# An antibody interface on a Bacillus DUF3906 protein

The target is a DUF3906 domain-containing protein from Bacillus, possibly just one domain of it. The site spans several strands, their neighbouring loops and a helix, and the binder is an antibody Fv.

Target sequence: MIHRYEIDFSVMYDGKVTDLQLAIIPAPSVEEANMKLQSEVKRWLGKCRVRIDHTNLLVSEDIRYTIG

Starting design: VH: EVQLVQSGAEVKKPGESLKISCKGSGYTFTSYYIGWVRQMPGKGLEWMGIIRPSDLTTRYSPSFQGQVTISADKSISTAYLQWSSLKASDTAMYYCARIQLLPTDPRDPNYWGQGTLVTVSS VL: QSVLTQPPSVSGAPGQRVTISCTGSSSNIRGYENVHWYQQLPGTAPKLLIYGNNNRPSGVPDRFSGSKSGTSASLAITGLQSEDEADYYCQSIDILDMQVVFGGGTKLTVL

Computed backbone of the complex, before any changes:
């Protein structure tokens, strides 16, 4: 089953840390959502680190659950 | 279904203030950025800036920094674009758009409002 | 200074292939940026055709495709149809600086 994860993250690149950014990642689990996010950001930037601040599972327009 | 509905057309004079709105429905308003785009008559699209409604964090295009204010009220799922003192050169169509900076889902495209025409003339 | 350069116009006959280029004038189309493409029919809001350089949203025909190489991106339209006559815009997104810019637009005429 594919869920939609709302992930707040920042990127450490070239000694700098970006502002918090928001992505919606479709994935079957939070672990796979995190991997997809990191893969996509690294595809854009090459060598960098993605720091995840927290993650919500989006269930419906009005309902979401905080995971971490 | 996702909708962005913008406030109606405006006819204004130079020096007047204005605040136009963009109301989102059919989705979790705080999970997406709202961006603003200007299109002057007969011209192309110009990016103005974005807002994250959950915490009101904004980022302006350098060309629009200090020229407009982007804001939002998440309790009514509405984003705003405002001028403290309009100029004739502000005459344009203004669009809002729901966007993701890092899109990863083909089923979750950007959505655009219908546009708000602002006419500023003496 | 972020500038995306597109040809002001392109044309093609029905059934043909056309391409529209989008070239950065500085570093705004590199490994740090994704390029989106929009179609704008007269009197309407823009519609997303391509996101992240080469991905199609659901519902966009596969005759629209995108690519990116170095500081240049390209939109290709195959099997050209009269309803493709519109303005087309590229847009770059830089997640490091949260900066977004549009290209100047290209008017496509179907002959």
């Amino acid at each position: 089953m594919i869920h939609r994860y709302e992930i707040d993250f920042s990127v450490m690149y070239d000694g700098k840390v970006t502002d918090l950014q928001l992505a919606i990642i479709p994935a079957p689990s939070v672990e796979e959502a995190n991997m997809k996010l990191q893969s996509e950001v690294k595809r854009w930037l090459g060598k960098c680190r993605v720091r995840i601040d927290h993650t919500n599972l989006l269930v419906s327009e009005d309902i979401r659950y905080t995971i971490g | 279904e996702v909708q962005l509905v913008q406030s109606g057309a405006e006819v204004k004079k130079p020096g007047e203030s204005l605040k136009i709105s963009c109301k989102g429905s059919g989705y979790t308003f705080t999970s997406y950025y709202i961006g603003w785009v200007r299109q002057m008559p007969g011209k192309g699209l110009e990016w103005m800036g974005i807002i994250r409604p959950s915490d009101l964090t904004t980022r302006y295009s350098p060309s629009f920094q200090g020229q407009v204010t982007i804001s939002a009220d998440k309790s009514i799922s509405t984003a705003y674009l405002q001028w403290s003192s309009l100029k004739a050169s502000d005459t344009a169509m203004y669009y809002c758009a729901r966007i993701q900076l890092l899109p990863t889902d083909p089923r979750d495209p950007n959505y655009w409002g219908q546009g708000t025409l602002v006419t500023v003339s003496s | 200074q972020s500038v995306l350069t597109q040809p002001p116009s392109v044309s093609g006959a029905p059934g043909q292939r056309v391409t529209i280029s989008c070239t950065g004038s500085s570093s705004n189309i590199r490994g740090y940026e994704n390029v989106h493409w929009y179609q704008q029919l007269p009197g309407t809001a823009p519609k997303l055709l391509i996101y992240g350089n080469n991905n199609r949203p659901s519902g966009v025909p596969d005759r629209f495709s995108g690519s990116k190489s170095g500081t240049s991106a390209s939109l290709a339209i195959t099997g050209l149809q009269s309803e493709d006559e519109a303005d087309y815009y590229c847009q770059s997104i830089d997640i490091l600086d949260m900066q977004v810019v549009f290209g100047g637009g290209t008017k496509l005429t179907v002959l």

All structures and outcomes here come from a structural model, so they are plausible predictions that no experiment has checked. Binder residues carry H: for the heavy chain or L: for the light chain, and target residues have no prefix. Numbering is sequential along each chain and follows no antibody scheme.

## The strand face and the helix

Trial 1 makes the substitutions H:Arg52Tyr/L:Asn34Phe. The arginine forms a salt bridge with Asp8 and lies against Leu22, while the asparagine touches Trp44 on the helix. The variant ranks far worse than the starting design, and the model cannot place it reliably. Losing the charge pair may be responsible, as may crowding Trp44 with a large ring.

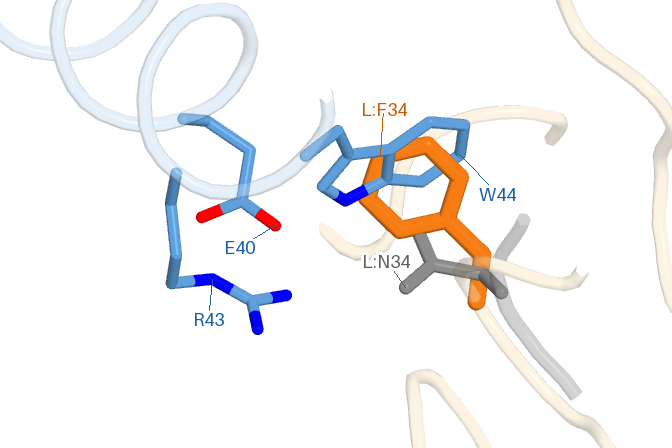
L:Asn34Phe overlaid on the starting pose near Glu40, Arg43 and Trp44, with the old side chain gray, the new one orange and target residues blue. The close-ups each come from a single predicted structure, whose polar contacts are dashed; only those that persist from model to model count as bonds in the text.

Trial 2 tests H:Tyr33Glu/H:Leu102Phe/L:Tyr32Phe/L:Asn53Asp. H:Tyr33 covers Leu22 and hydrogen-bonds to its backbone, and H:Leu102 nestles among Ala23, Glu40 and Trp44. L:Tyr32 meets Leu45, while L:Asn53 has no regular partner. By the model, this design is much less likely to bind. No dependable pose emerges, but glutamate is plausibly a poor replacement for a ring resting on leucine.

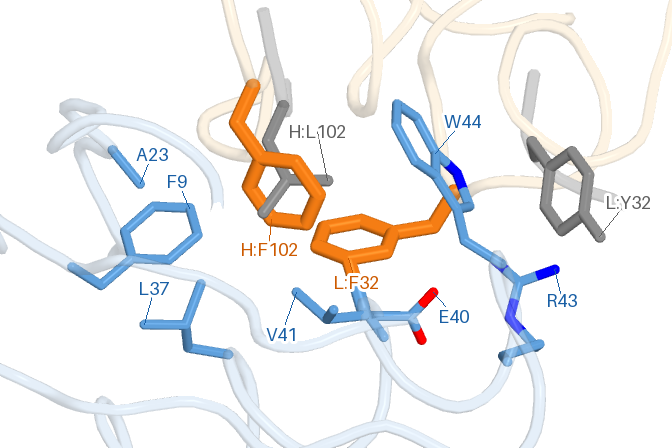
H:Leu102Phe and L:Tyr32Phe, with Ala23, Glu40 and Trp44 among the target residues shown.

Trial 3 introduces H:Tyr27Val/H:Thr28His/H:Tyr32Arg/H:Asp108Ser. H:Tyr27 grazes Glu61, and H:Thr28 hydrogen-bonds to the backbone of Ser60 and Glu61. H:Tyr32 touches Ile24 and hydrogen-bonds to Arg4, which also pairs with H:Asp108. The predicted effect is strongly negative, leaving the binding geometry uncertain. Removing an acid and adding a base beside Arg4 could turn attraction into repulsion.

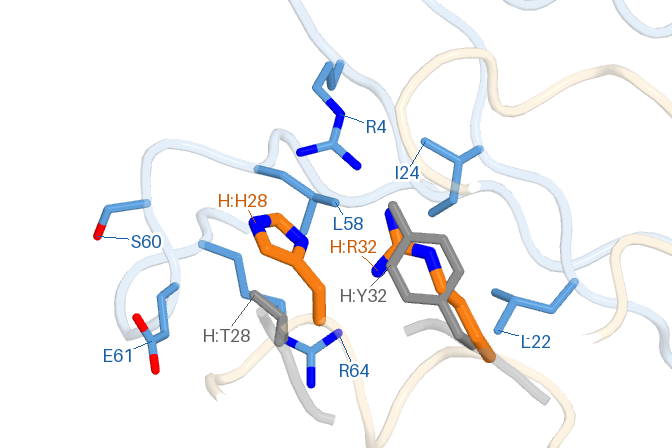
H:Thr28His and H:Tyr32Arg superimposed on the starting pose, near Arg4, Ile24, Ser60 and Glu61.

Trial 4 combines H:Arg52Asn/L:Ile29Ser/L:Tyr32Gly/L:Gln99Asn. Of the original residues, H:Arg52 engages Asp8 and Leu22, L:Tyr32 meets Leu45, and the others make no lasting contact. The variant is expected to be a much weaker binder. Its contacts cannot be assigned, though asparagine lacks the charge for the Asp8 salt bridge and glycine offers Leu45 no side chain.

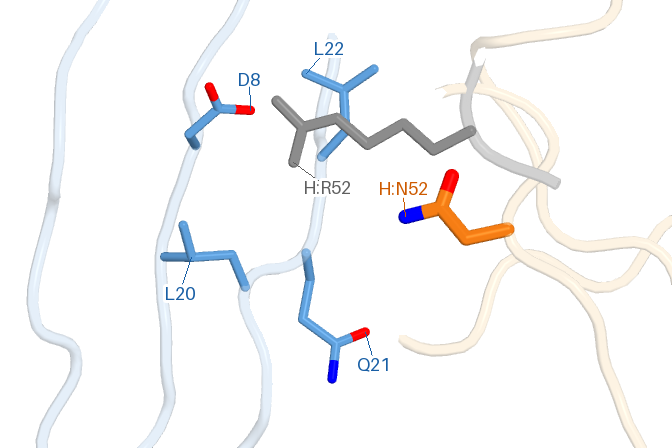
H:Arg52Asn beside Asp8, Leu20, Gln21 and Leu22.

Trial 5 pairs H:Gln100Val/L:Tyr32Phe. The glutamine lies along Ile24 and hydrogen-bonds to its backbone, and the tyrosine contacts Leu45. The pair ranks far worse, with no trustworthy placement on the target. Both substitutions remove polar groups, which might support the interface or the loops themselves. L:Tyr32Phe also appears in trial 2, but never alone, so its share is unknown.

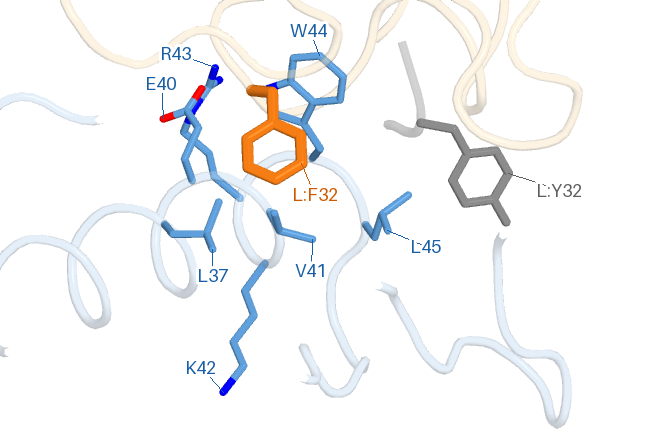
L:Tyr32Phe laid over the starting pose, by helix residues including Arg43, Trp44 and Leu45.

Trial 6 applies H:Thr30Ala/H:Tyr32Arg/H:Arg52Gly/H:Leu101Val. H:Thr30 hydrogen-bonds to Arg64 and H:Tyr32 to Arg4, H:Arg52 pairs with Asp8, and H:Leu101 brushes Gln21 and Trp44. Binding becomes far less likely in the model, which settles on no clear arrangement. Stripping polar partners from across the strand face is a reasonable explanation. The starting design remains the current lead.

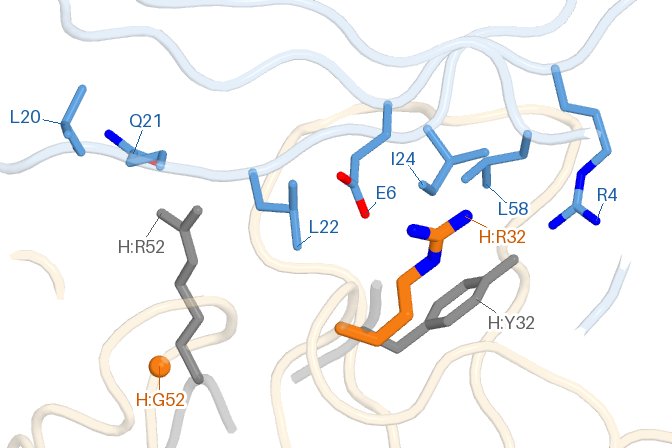
H:Tyr32Arg and H:Arg52Gly overlaid on the starting pose, with Arg4, Glu6, Leu22 and Ile24.

## Around Asp8 and Trp44

Trial 7 makes H:Asp55Tyr/L:Ile93Ser. The aspartate has no stable target contact, and the isoleucine only skims Trp44. This variant ranks better and becomes the current lead. H:Tyr55 hydrogen-bonds to Asp8, and L:Ser93 sits against Trp44. Exchanging an acid for a longer, neutral hydrogen-bond donor probably suits Asp8, although the two substitutions are not separated.

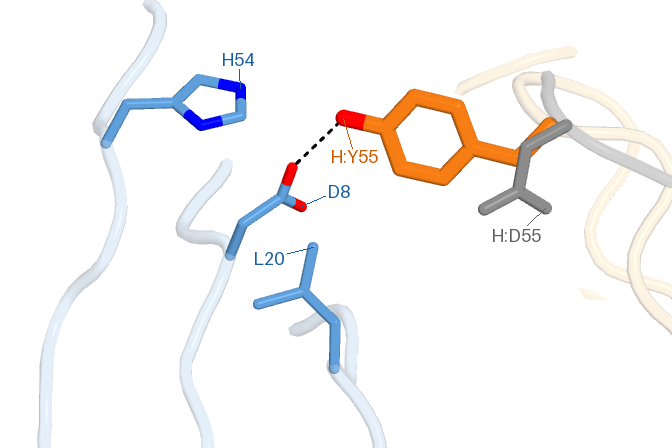
H:Asp55Tyr with Asp8, Leu20 and His54.

Trial 8 tests H:Tyr32Ala/H:Pro109Val/L:Ser93Ile/L:Ile95Leu. H:Tyr32 engages Arg4 and Ile24, H:Pro109 has no regular partner, and L:Ser93 touches Trp44. L:Ile95 rests on Trp44 and Leu45 while its backbone hydrogen-bonds to Gln21. The design is expected to be a stronger binder, and all four substitutions carry forward.

L:Leu95 keeps its predecessor's contacts, and the restored L:Ile93 meets Trp44. H:Ala32 merely grazes Leu22, and H:Val109 finds no steady partner. CDR-H3 redistributes its contacts: H:Leu101 reaches Gln21, H:Arg107 meets Arg4 and H:Asp108 meets Ile24, while H:Thr104 releases Ile24 and Ile25. A better fit of this loop or of CDR-L3 may offset the lost tyrosine contacts.

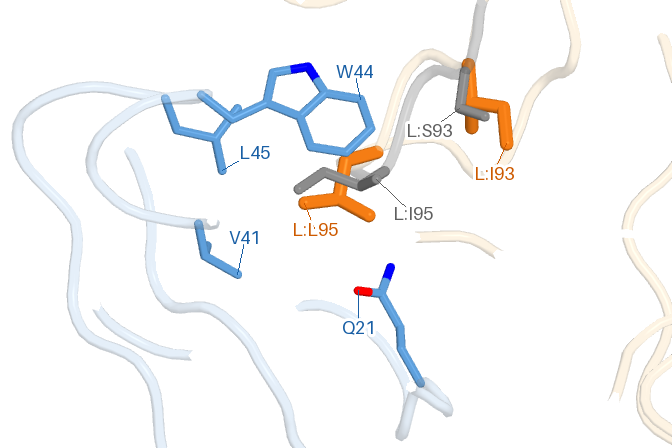
L:Ile95Leu and L:Ser93Ile near Gln21, Val41, Trp44 and Leu45.

## The charges at Arg4 and Asp8

Trial 9 introduces H:Ala32Tyr/H:Arg52Asn/H:Arg107Glu/L:Met98Glu. H:Ala32 skims Leu22, and H:Arg52 engages Asp8, Leu22 and the Leu20 backbone. H:Arg107 lies against the similarly charged Arg4, and L:Met98 against Gln21. The predicted effect is negative. H:Tyr32 recovers Arg4 and Ile24, but H:Asn52 retains only Leu22, and H:Glu107 does not pair with Arg4. L:Glu98 hydrogen-bonds to the Asp19 backbone, bringing two acids close. That repulsion and the missing Asp8 salt bridge may outweigh the gains.

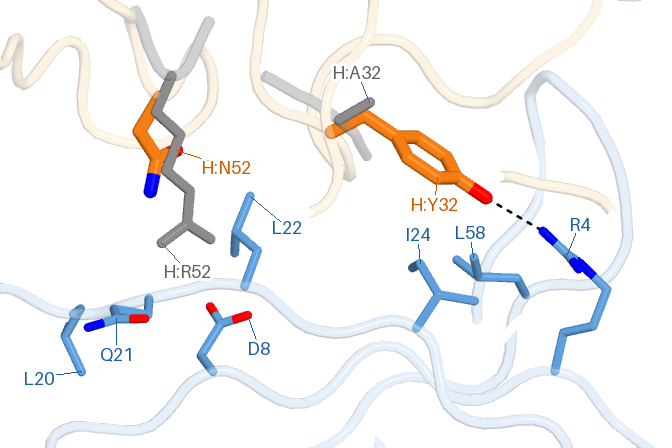
H:Arg52Asn and H:Ala32Tyr with Arg4, Asp8, Leu22 and Ile24.

Trial 10 combines H:Arg52Asn/H:Tyr55Arg/H:Gln100Asn/H:Arg107Glu. In the current lead, H:Arg52 and H:Tyr55 share Asp8, H:Gln100 lightly touches Ile24, and H:Arg107 adjoins Arg4. The variant ranks far worse. H:Arg55 forms salt bridges with Asp8 and Asp53 and a hydrogen bond to His54, yet H:Asn52 hardly reaches Leu22, and H:Asn100 and H:Glu107 disengage. Relocating the positive charge apparently cannot make up for the accompanying losses.

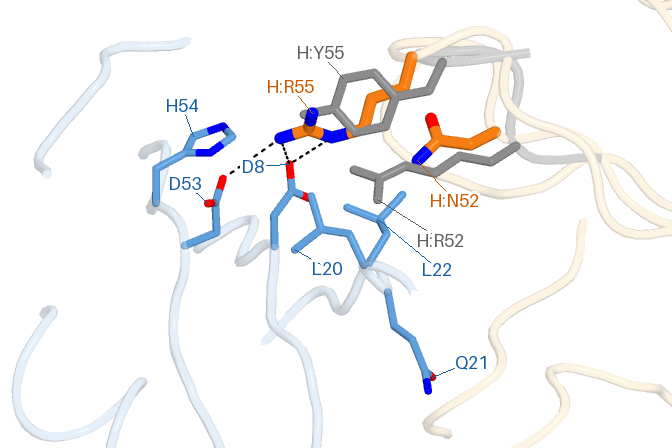
H:Tyr55Arg and H:Arg52Asn near Asp8, Leu22, Asp53 and His54.

Trial 11 pairs H:Asp105Asn/H:Arg107Met. The aspartate forms a salt bridge with Arg4 and touches Pro26, while the arginine puts its own positive charge next to Arg4. A weaker binder is expected. H:Asn105 keeps only Pro26, and H:Met107 scarcely contacts Arg4. Any relief from repulsion seems too small to repay the lost salt bridge and packing.

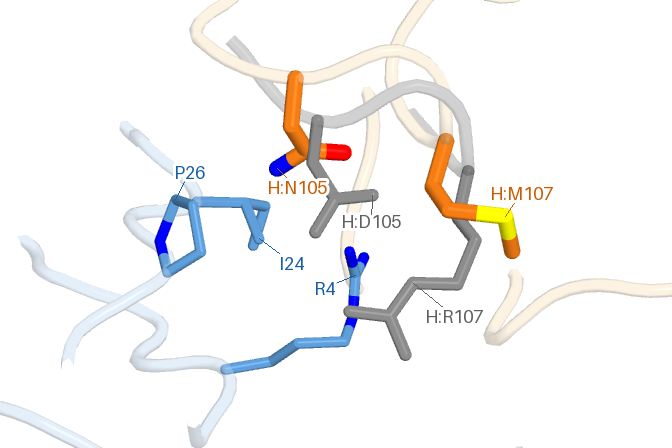
H:Asp105Asn and H:Arg107Met beside Arg4, Ile24 and Pro26.

## The CDR-L3 patch and the CDR-H1 edge

Trial 12 applies H:Thr28Ser/H:Ala32Asp/L:Glu33Asp/L:Leu95Phe. H:Thr28 hydrogen-bonds to the Glu61 backbone, and H:Ala32 brushes Leu22. L:Glu33 pairs with Arg43 and touches Trp44, while L:Leu95 engages Gln21, Trp44 and Leu45. By the model, the result is much less likely to bind, and its position is unresolved. The shorter acid may fall short of Arg43, or the phenylalanine may crowd the helix.

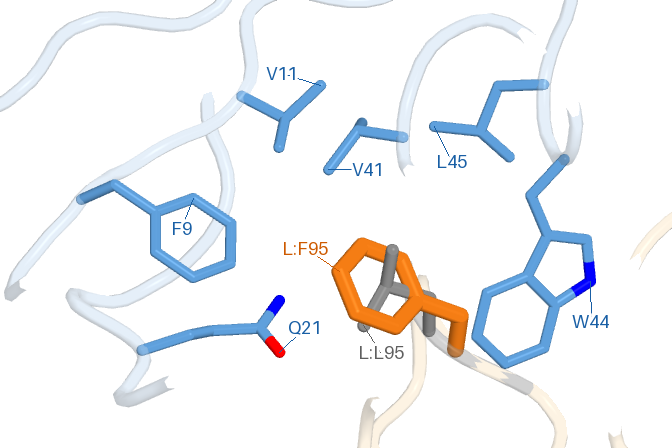
L:Leu95Phe among Phe9, Val11, Gln21, Val41, Trp44 and Leu45.

Trial 13 tests H:Ala32Tyr/L:Glu33Asp/L:Ile93Thr/L:Leu95Ile. The alanine skims Leu22, and the light-chain residues all border Trp44, with L:Glu33 also reaching Arg43 and L:Leu95 reaching Gln21 and Leu45. This design ranks worse. H:Tyr32 hydrogen-bonds to Arg4 and L:Ile95 adds Val41, but L:Asp33 loses its hold on the target and L:Thr93 only grazes Trp44. A looser grip on Arg43 and Trp44 is a likely cost.

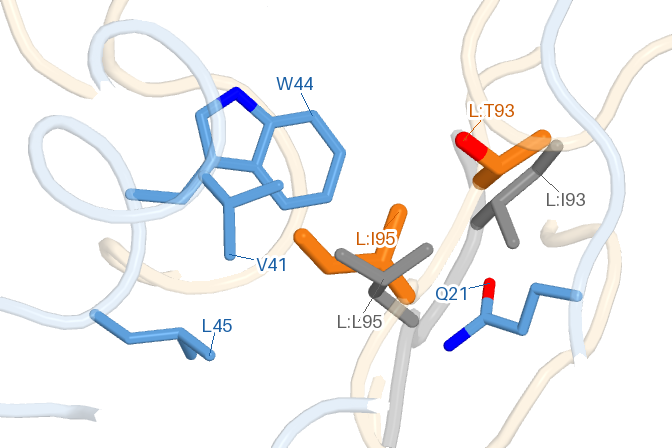
L:Leu95Ile and L:Ile93Thr with Gln21, Val41, Trp44 and Leu45.

Trial 14 makes H:Ser31Met/H:Ala32Arg/H:Asp105Trp/L:Leu95Phe. The serine hydrogen-bonds to Glu6, the alanine brushes Leu22, the aspartate engages Arg4 and Pro26, and the leucine covers Trp44 and Leu45. The predicted effect is large and negative, and the pose shifts. H:Met31 lies against Arg4, Ile24 and Leu58, H:Trp105 reaches Lys36 and Glu40, and L:Phe95 extends to Phe9 and Val11, while H:Arg32 just skims Ile24. The added bulk probably displaces the antibody while sacrificing polar bonds to Glu6 and Arg4.

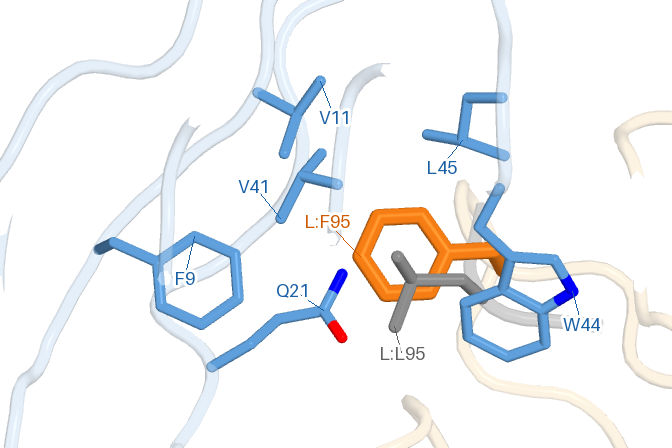
L:Leu95Phe shown with Phe9, Val11, Gln21, Trp44 and Leu45.

Trial 15 introduces H:Ala32Tyr/H:Pro103Ile/L:Leu96Ile/L:Met98Gln. H:Ala32 grazes Leu22, H:Pro103 has no lasting contact, L:Leu96 touches Tyr13 and Leu45, and L:Met98 meets Gln21. The variant is more likely to bind, by the model, and replaces the trial 8 design as the current lead.

H:Tyr32 regains Arg4 and Ile24, L:Ile96 adds Thr18, and L:Gln98 stays on Gln21. Fuller packing may explain the gain, but the tyrosine cannot simply take the credit, since it also returns in trials 9 and 13. H:Ile103 has no regular partner, so the contacts do not reveal its role.

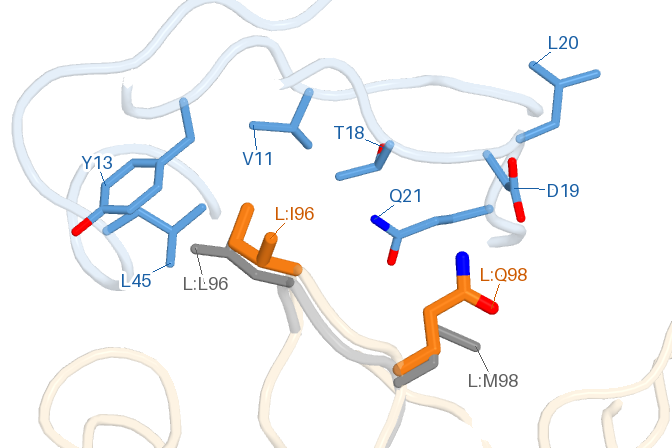
L:Leu96Ile and L:Met98Gln near Tyr13, Thr18, Gln21 and Leu45.

Trial 16 pairs H:Ser31His/L:Ile96Glu. The serine hydrogen-bonds to Glu6 and Arg64, and the isoleucine sits among Tyr13, Thr18 and Leu45. The design is expected to be a far weaker binder. H:His31 trades those hydrogen bonds for contact with Leu58, L:Glu96 keeps only Tyr13, and H:Thr28 lets go of Glu61. Histidine may be too large for the serine's niche, and a charge probably suits the largely nonpolar patch poorly.

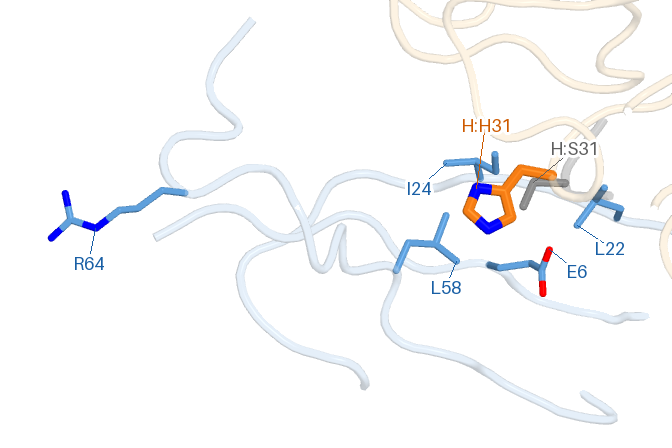
H:Ser31His with Glu6, Leu58 and Arg64 among the target residues shown.

## The whole interface

The best design overall comes from trial 15 and ranks far better than the start. It carries H:Asp55Tyr/H:Pro103Ile/H:Pro109Val/L:Ile95Leu/L:Leu96Ile/L:Met98Gln.

Final design: VH: EVQLVQSGAEVKKPGESLKISCKGSGYTFTSYYIGWVRQMPGKGLEWMGIIRPSYLTTRYSPSFQGQVTISADKSISTAYLQWSSLKASDTAMYYCARIQLLITDPRDVNYWGQGTLVTVSS VL: QSVLTQPPSVSGAPGQRVTISCTGSSSNIRGYENVHWYQQLPGTAPKLLIYGNNNRPSGVPDRFSGSKSGTSASLAITGLQSEDEADYYCQSIDLIDQQVVFGGGTKLTVL

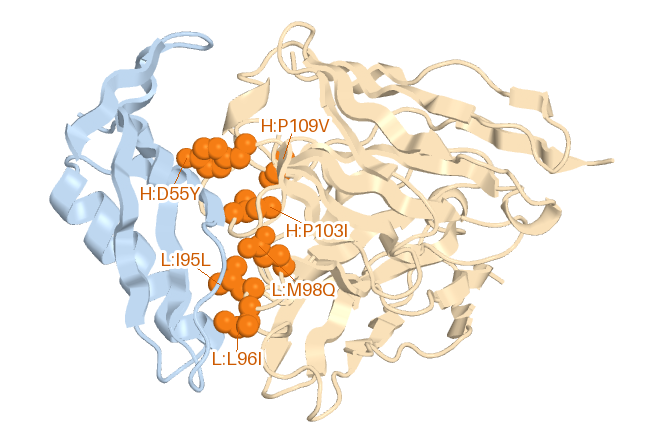
The final complex, with the target pale blue, the binder pale orange and side chains that differ from the start as orange spheres.

Along the strands and their loops, the predictions favor matched charges and hydrogen bonds. H:Arg52 and H:Tyr55 serve Asp8, H:Arg59 pairs with Asp19, and H:Asp105 and H:Asp108 flank Arg4. The small hydroxyl side chains of H:Thr30 and H:Ser31 fit the Glu6 and Arg64 edge. H:Tyr33 covers Leu22, and H:Tyr32 and H:Gln100 cover Ile24, although H:Ala32 is tolerated in one combination.

Around Trp44 and Leu45, they favor medium aliphatic side chains, as in H:Leu102, L:Ile93, L:Leu95 and L:Ile96, with the longer acid L:Glu33 alongside.

They disfavor designs that replace H:Arg52 or L:Tyr32, remove an acid beside Arg4, enlarge H:Ser31, put phenylalanine in place of L:Leu95, or put a charge in place of H:Tyr32 or L:Ile96. Every trial changes several residues, so these preferences are inferred from combinations.